User: What surface does this minibinder cover on its target, a bacterial Knr4/Smi1-like domain-containing protein?

Target: MTNWVDGAIDDPRPASDTAVRQAEDELEVSLPSEFLAVARVHQGAAPVPAGIDLPNGFSTAVDHLLHFEDSPFVSNIVAAIFPLLDVLDEGIIPFAADVGGDFFCFDYRADTNHPSIAFWSVDWGVVPLAPNFATFLDMLRA

Starting binder: MSPEEKRISRILQAMYATAYLEAVEAGDNEEARRALRLLNAAGGNSEKFLERLRRRKSFRKQVLGQ

Backbone model:
Amino acid sequence: MTNWVDGAIDDPRPASDTAVRQAEDELEVSLPSEFLAVARVHQGAAPVPAGIDLPNGFSTAVDHLLHFEDSPFVSNIVAAIFPLLDVLDEGIIPFAADVGGDFFCFDYRADTNHPSIAFWSVDWGVVPLAPNFATFLDMLRA
Amino acid sequence: MSPEEKRISRILQAMYATAYLEAVEAGDNEEARRALRLLNAAGGNSEKFLERLRRRKSFRKQVLGQ
Repeated sequence: MTNWVDGAIDDPRPASDTAVRQAEDELEVSLPSEFLAVARVHQGAAPVPAGIDLPNGFSTAVDHLLHFEDSPFVSNIVAAIFPLLDVLDEGIIPFAADVGGDFFCFDYRADTNHPSIAFWSVDWGVVPLAPNFATFLDMLRA
Repeated sequence: MSPEEKRISRILQAMYATAYLEAVEAGDNEEARRALRLLNAAGGNSEKFLERLRRRKSFRKQVLGQ
């Protein structure tokens, strides 16, 4: 079971249905229900444990989930893609930041209904991690 | 390019992408063109950036009036 710790900078509130639908409409995807069950309640939260080993031999940690609504302190899931539009393939959608300023992403390229999980890095590009969000959470460790 | 140089490059690209959006919303075409040149100079791809941006629903509604 993954615990979630809310962010310290802003008082996180559950995302409205409107904010979630607007994000899905803008992103042109259906976000996984397991992700929404957590992320809309715990906007900007961090998992405990947060660490993860990458298949390339490096390690990182989940810093926080992206927000659905505007925030001056935490990236919005729609807004986070704008600075990456020239480098991310279609169908790669960031959903969380790592501690190094890179992103954990849903990868819809193989299946628009059941995205896999990948890590995106300026150094390595897309690094596949897990077949779904629940399996990704099972990879997290101290 | 070193990891530090790549990180700085992405920060600059993010700044210029934001500057482009702000300039277009303000109707400042000269600043918009300058932002795209700086995006490219920082290692970005303004052509791909614009192609994808113009397909975004929010951009089309607020900037292109569609």

Expert: It covers a largely helical hydrophobic patch, including target F82, P83 and L85, bordered by acidic E26, D86, E90 and D123. All structures and binding effects here are computed, and however plausible, none is measured.

User: What does A14→V do in the binder's first helix?

Expert: It is predicted to be damaging. Binder A14 rests against target P83, and with valine the binder has no reliable placement. The branched side chain may be too bulky in this arrangement.

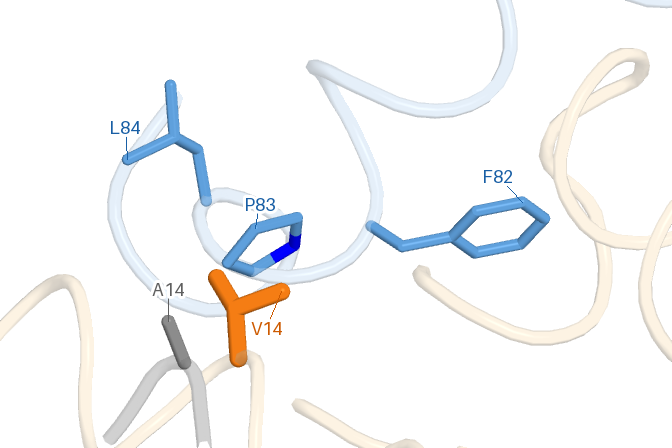
A14→V overlaid on the earlier pose near target F82, P83 and L84, with the old side chain gray, the new orange and target residues blue. Only one of the repeated predictions is pictured each time, with dashes for its possible hydrogen bonds; a bond that most other predictions lack is treated as absent in the text.

User: And A17→V/R52→V, in the first and third helices?

Expert: The pair is predicted to be severely damaging. Binder A17 only grazes target F82 and P83, while R52 hydrogen-bonds to the backbone of target L85 and L88 and lies against L85 and E90. No convincing complex emerges, and neither swap can be blamed alone.

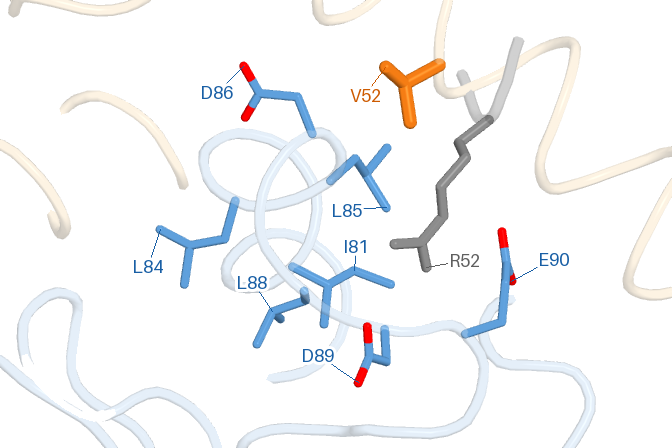
R52→V with nearby target residues, including L85, L88 and E90.

User: What about F49→N in the third helix?

Expert: Heavy damage is predicted. Binder F49 packs against target L85, and the variant has no dependable pose. Small, polar asparagine probably cannot replace the ring's hydrophobic contact.

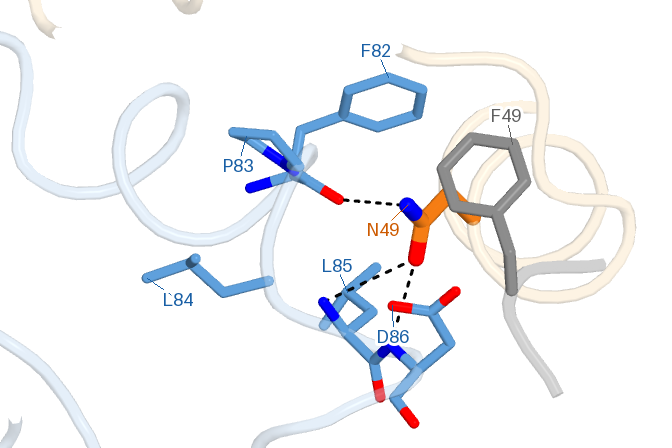
F49→N beside target F82 through D86.

User: How does A14→L fare?

Expert: Leucine is predicted to be damaging. Where alanine meets target P83, a longer side chain may lack room, though the variant's placement is too uncertain to show a clash.

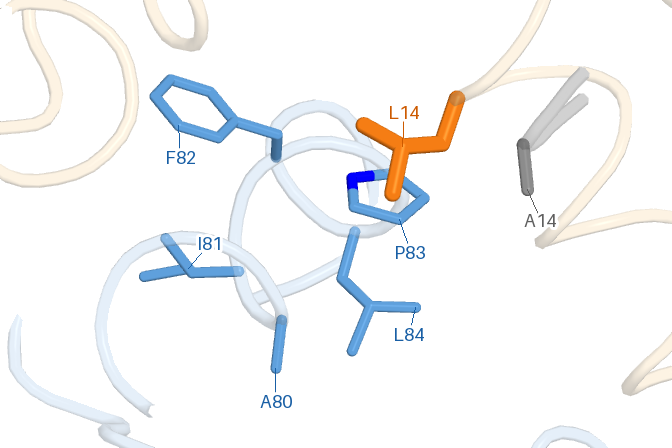
A14→L overlaid on the earlier pose near target A80 through L84.

User: What happens with K48→M/K57→L, in the third and fourth helices?

Expert: This variant is predicted to be very damaging. Binder K48 touches target D86, while K57 forms a salt bridge with target D25 and touches E28. Removing two positive charges beside acidic residues may explain why no clear pose remains, but their shares are unknown.

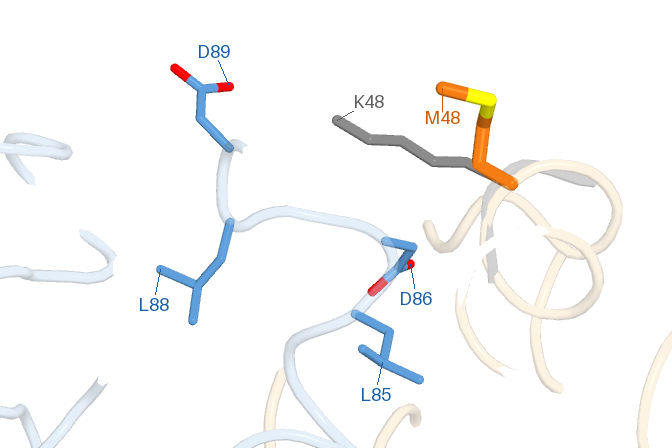
K48→M overlaid on the earlier pose near target L85, D86, L88 and D89.

User: And R55→K/S58→R, in those same helices?

Expert: Together they are predicted to be damaging. Binder R55 pairs with target E90, and S58 hydrogen-bonds to target E26 through both backbone and side chain. The variant cannot be placed reliably; lysine's shorter reach or arginine's bulk could be responsible.

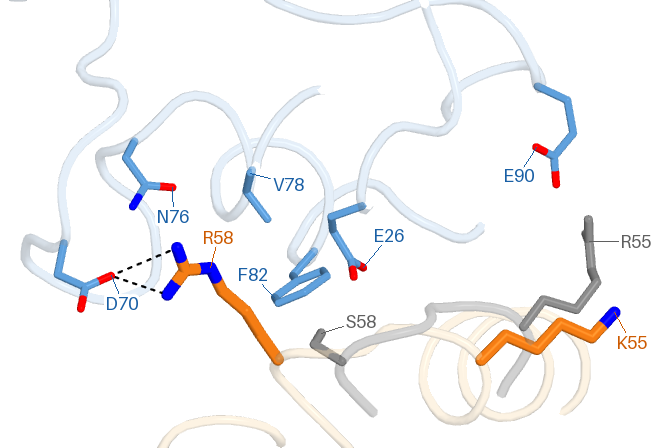
R55→K/S58→R with target residues including E26 and E90.

User: What does R10→P do in the first helix?

Expert: Proline is expected to be damaging. Binder R10 only brushes target L84 and V122, so lost contacts hardly explain the uncertain pose that results. Proline lacks a backbone amide hydrogen and may disrupt the helix.

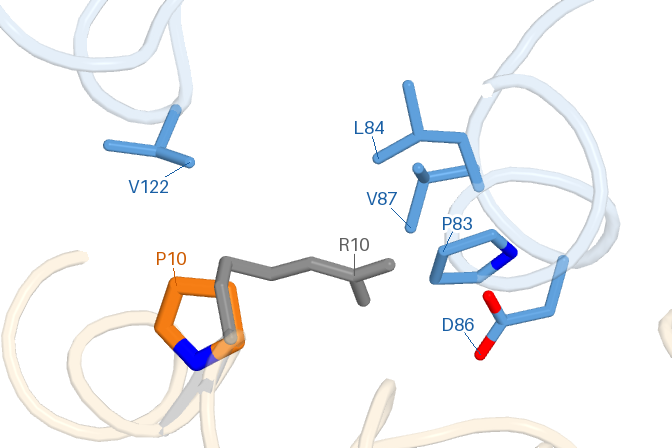
R10→P overlaid on the earlier pose near target L84, V87 and V122.

User: What about R56→Y, in the loop after the third helix?

Expert: It is predicted to be highly advantageous, and replaces the start as the best design so far. Arginine contacts target E26 through packing, a salt bridge and a hydrogen bond to its backbone. Tyrosine still touches E26 but also reaches target V78, F82 and L85, plausibly burying more hydrophobic surface.

The binder shifts too. Its R7 gains a salt bridge to target D123, and its R10 a hydrogen bond to target V122's backbone. Binder K6 leaves both those residues, and A14 loosens from target P83.

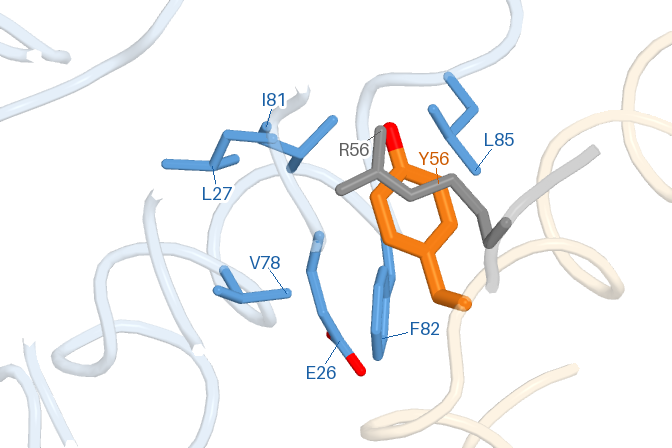
R56→Y among target E26, V78, F82 and L85.

User: With Y56 in place, what does A14→V do?

Expert: The prediction is that it is severely damaging. Binder A14 now skims target P83, L84 and V122, and valine leaves no trustworthy pose. Such light contacts do not explain so large a loss.

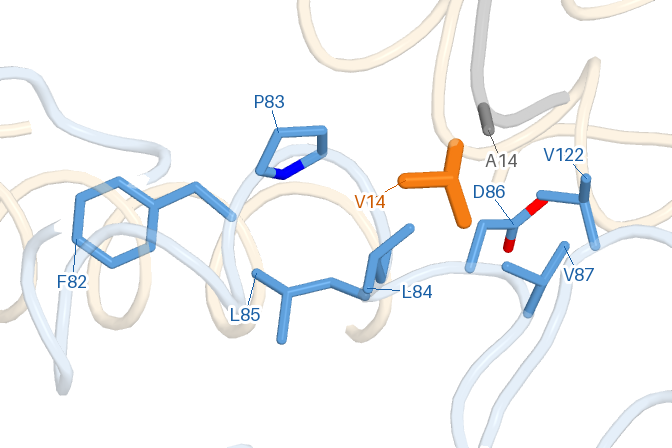
A14→V overlaid on the earlier pose near target P83, L84 and V122.

User: And Q13→R/Y56→F?

Expert: That combination is predicted to be strongly damaging. In the binder's first helix, position 13 trades packing against target V87 for a salt bridge to D86 and a hydrogen bond to P83's backbone. Binder F56 keeps target E26 and L85 but loses V78 and F82. The pose moves, with binder K6 finding target D102 and binder R7 leaving target D123. Tyrosine's hydroxyl may help orient the ring, but this pair cannot establish that.

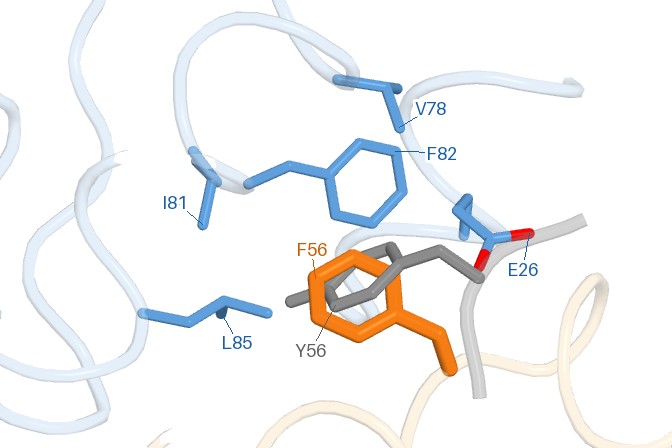
Y56→F among target E26, V78, F82 and L85.

User: What about N45→H, in the loop before the third helix?

Expert: Histidine is predicted to be very damaging. Binder N45 hydrogen-bonds through its backbone to target D86, whereas the variant has no credible placement. The ring may fit this loop poorly.

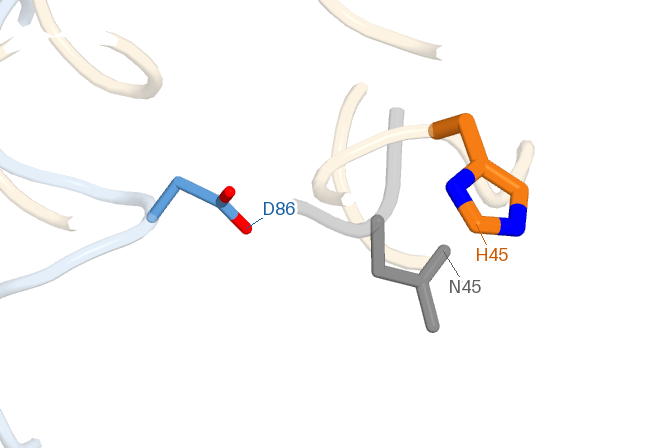
N45→H overlaid on the earlier pose beside target D86.

User: And N45→D?

Expert: Aspartate is predicted to be tolerated, leaving the best design so far unchanged. The backbone hydrogen bond to target D86 survives despite the added negative charge, suggesting that an asparagine-like shape matters more than neutrality.

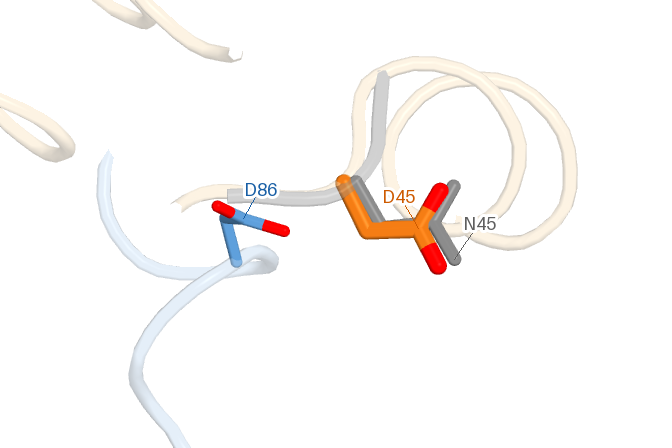
N45→D beside target D86.

User: How does Q13→R/E25→V fare, both in the first helix?

Expert: The pair is predicted to be strongly advantageous, and both join Y56 in the best design so far. Binder R13 keeps glutamine's contact with target V87 and adds a salt bridge to D86 and a hydrogen bond to its backbone. Binder E25 has no steady partner, whereas V25 meets target F73. Binder Y56 also gains target I81, while binder R10 loses target V87. Better charge matching and added packing could both help; neither swap is tested alone.

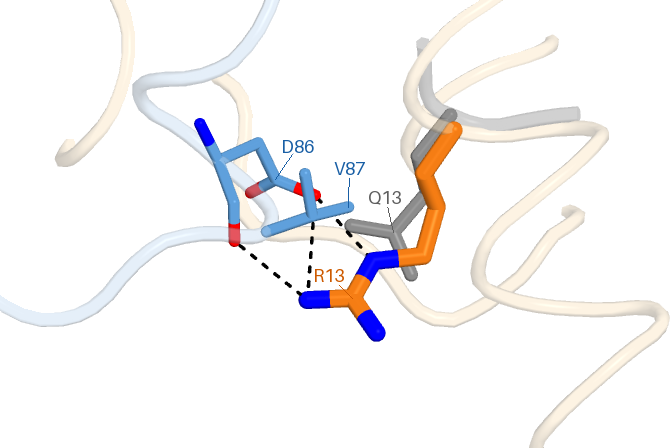
Q13→R beside target D86 and V87.

User: On that design, what does A14→V do?

Expert: Here it is predicted to be advantageous, and it is carried forward. Alanine lightly touches target P83, V87 and V122, while valine nestles against target L84, V87 and W120. Since the same swap is damaging in the earlier designs, the preceding pair may seat the helix so that valine fits.

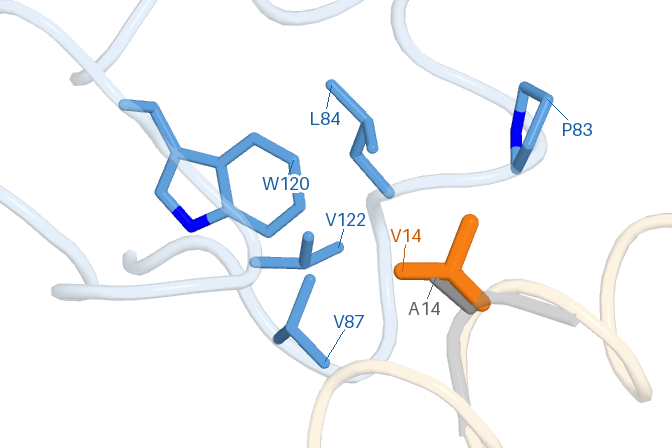
A14→V among target P83, L84, V87, W120 and V122.

User: What about R52→N?

Expert: It is predicted to be tolerated, without gain, so R52 stays. Arginine's hydrogen bonds to the backbone of target L85 and L88 and its salt bridge to E90 give way to a faint touch on L85. Binder R55 also loses its bridge to target E90. New contacts, including binder Q62 with target S71, may compensate.

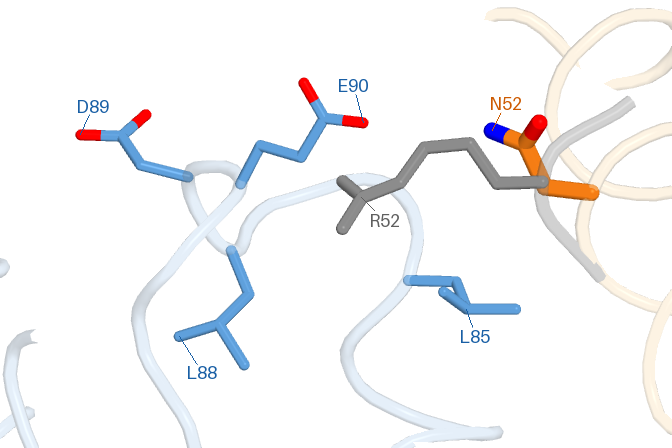
R52→N near target L85, L88, D89 and E90.

User: And K57→H?

Expert: The predicted effect is neutral, and K57 is retained. Histidine loses lysine's packing against target E26 but keeps the hydrogen bond to it, which comes from the binder's backbone and probably depends little on this side chain.

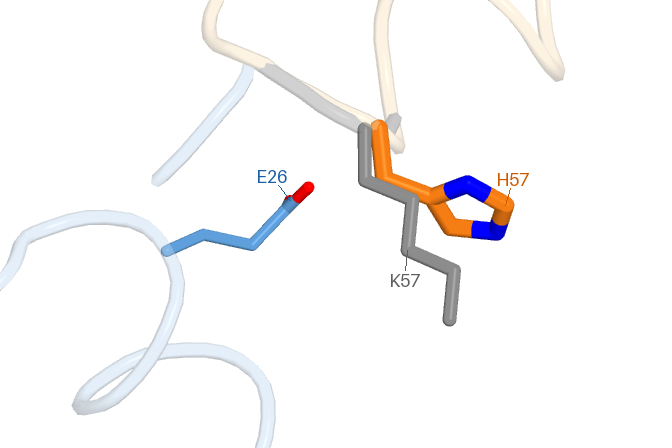
K57→H beside target E26.

User: Which design is best overall?

Expert: The one carrying Q13→R/A14→V/E25→V/R56→Y. It is predicted to bind far better than the start, with a confidently modelled interface.

Its sequence: MSPEEKRISRILRVMYATAYLEAVVAGDNEEARRALRLLNAAGGNSEKFLERLRRYKSFRKQVLGQ

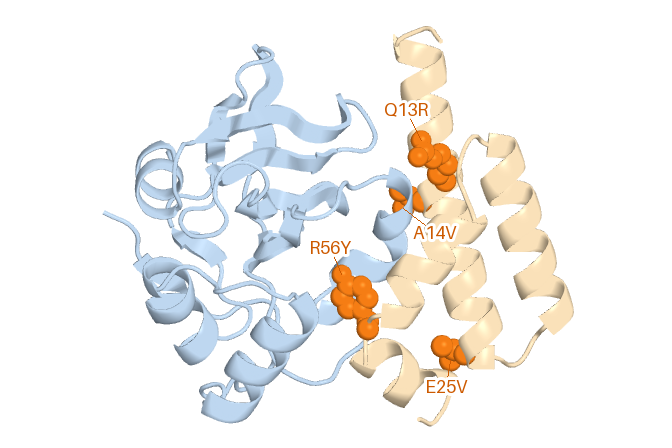
The final complex, target pale blue and binder pale orange, with side chains that differ from the start as orange spheres.

User: What does this target want from a binder?

Expert: The predictions favor hydrophobic cover over target F82, P83 and L85, supplied by binder L21, F49, L53 and Y56, whose ring also reaches target V78 and I81. Valine suits binder position 14 only in the design with R13 and V25.

Around the acidic rim, the favored design pairs binder R7 with target D123 and binder R13 with target D86. Binder N45 reaches target D86, and binder K57 and S58 reach target E26, through backbone hydrogen bonds. Position 45 accepts asparagine or aspartate, and the salt bridges to target E90 appear dispensable.

In the binder, the predictions disfavor proline at 10, histidine at 45, asparagine at 49, and enlarging position 14 without supporting changes. Positions changed together in damaging pairs deserve caution, since their individual roles remain unresolved.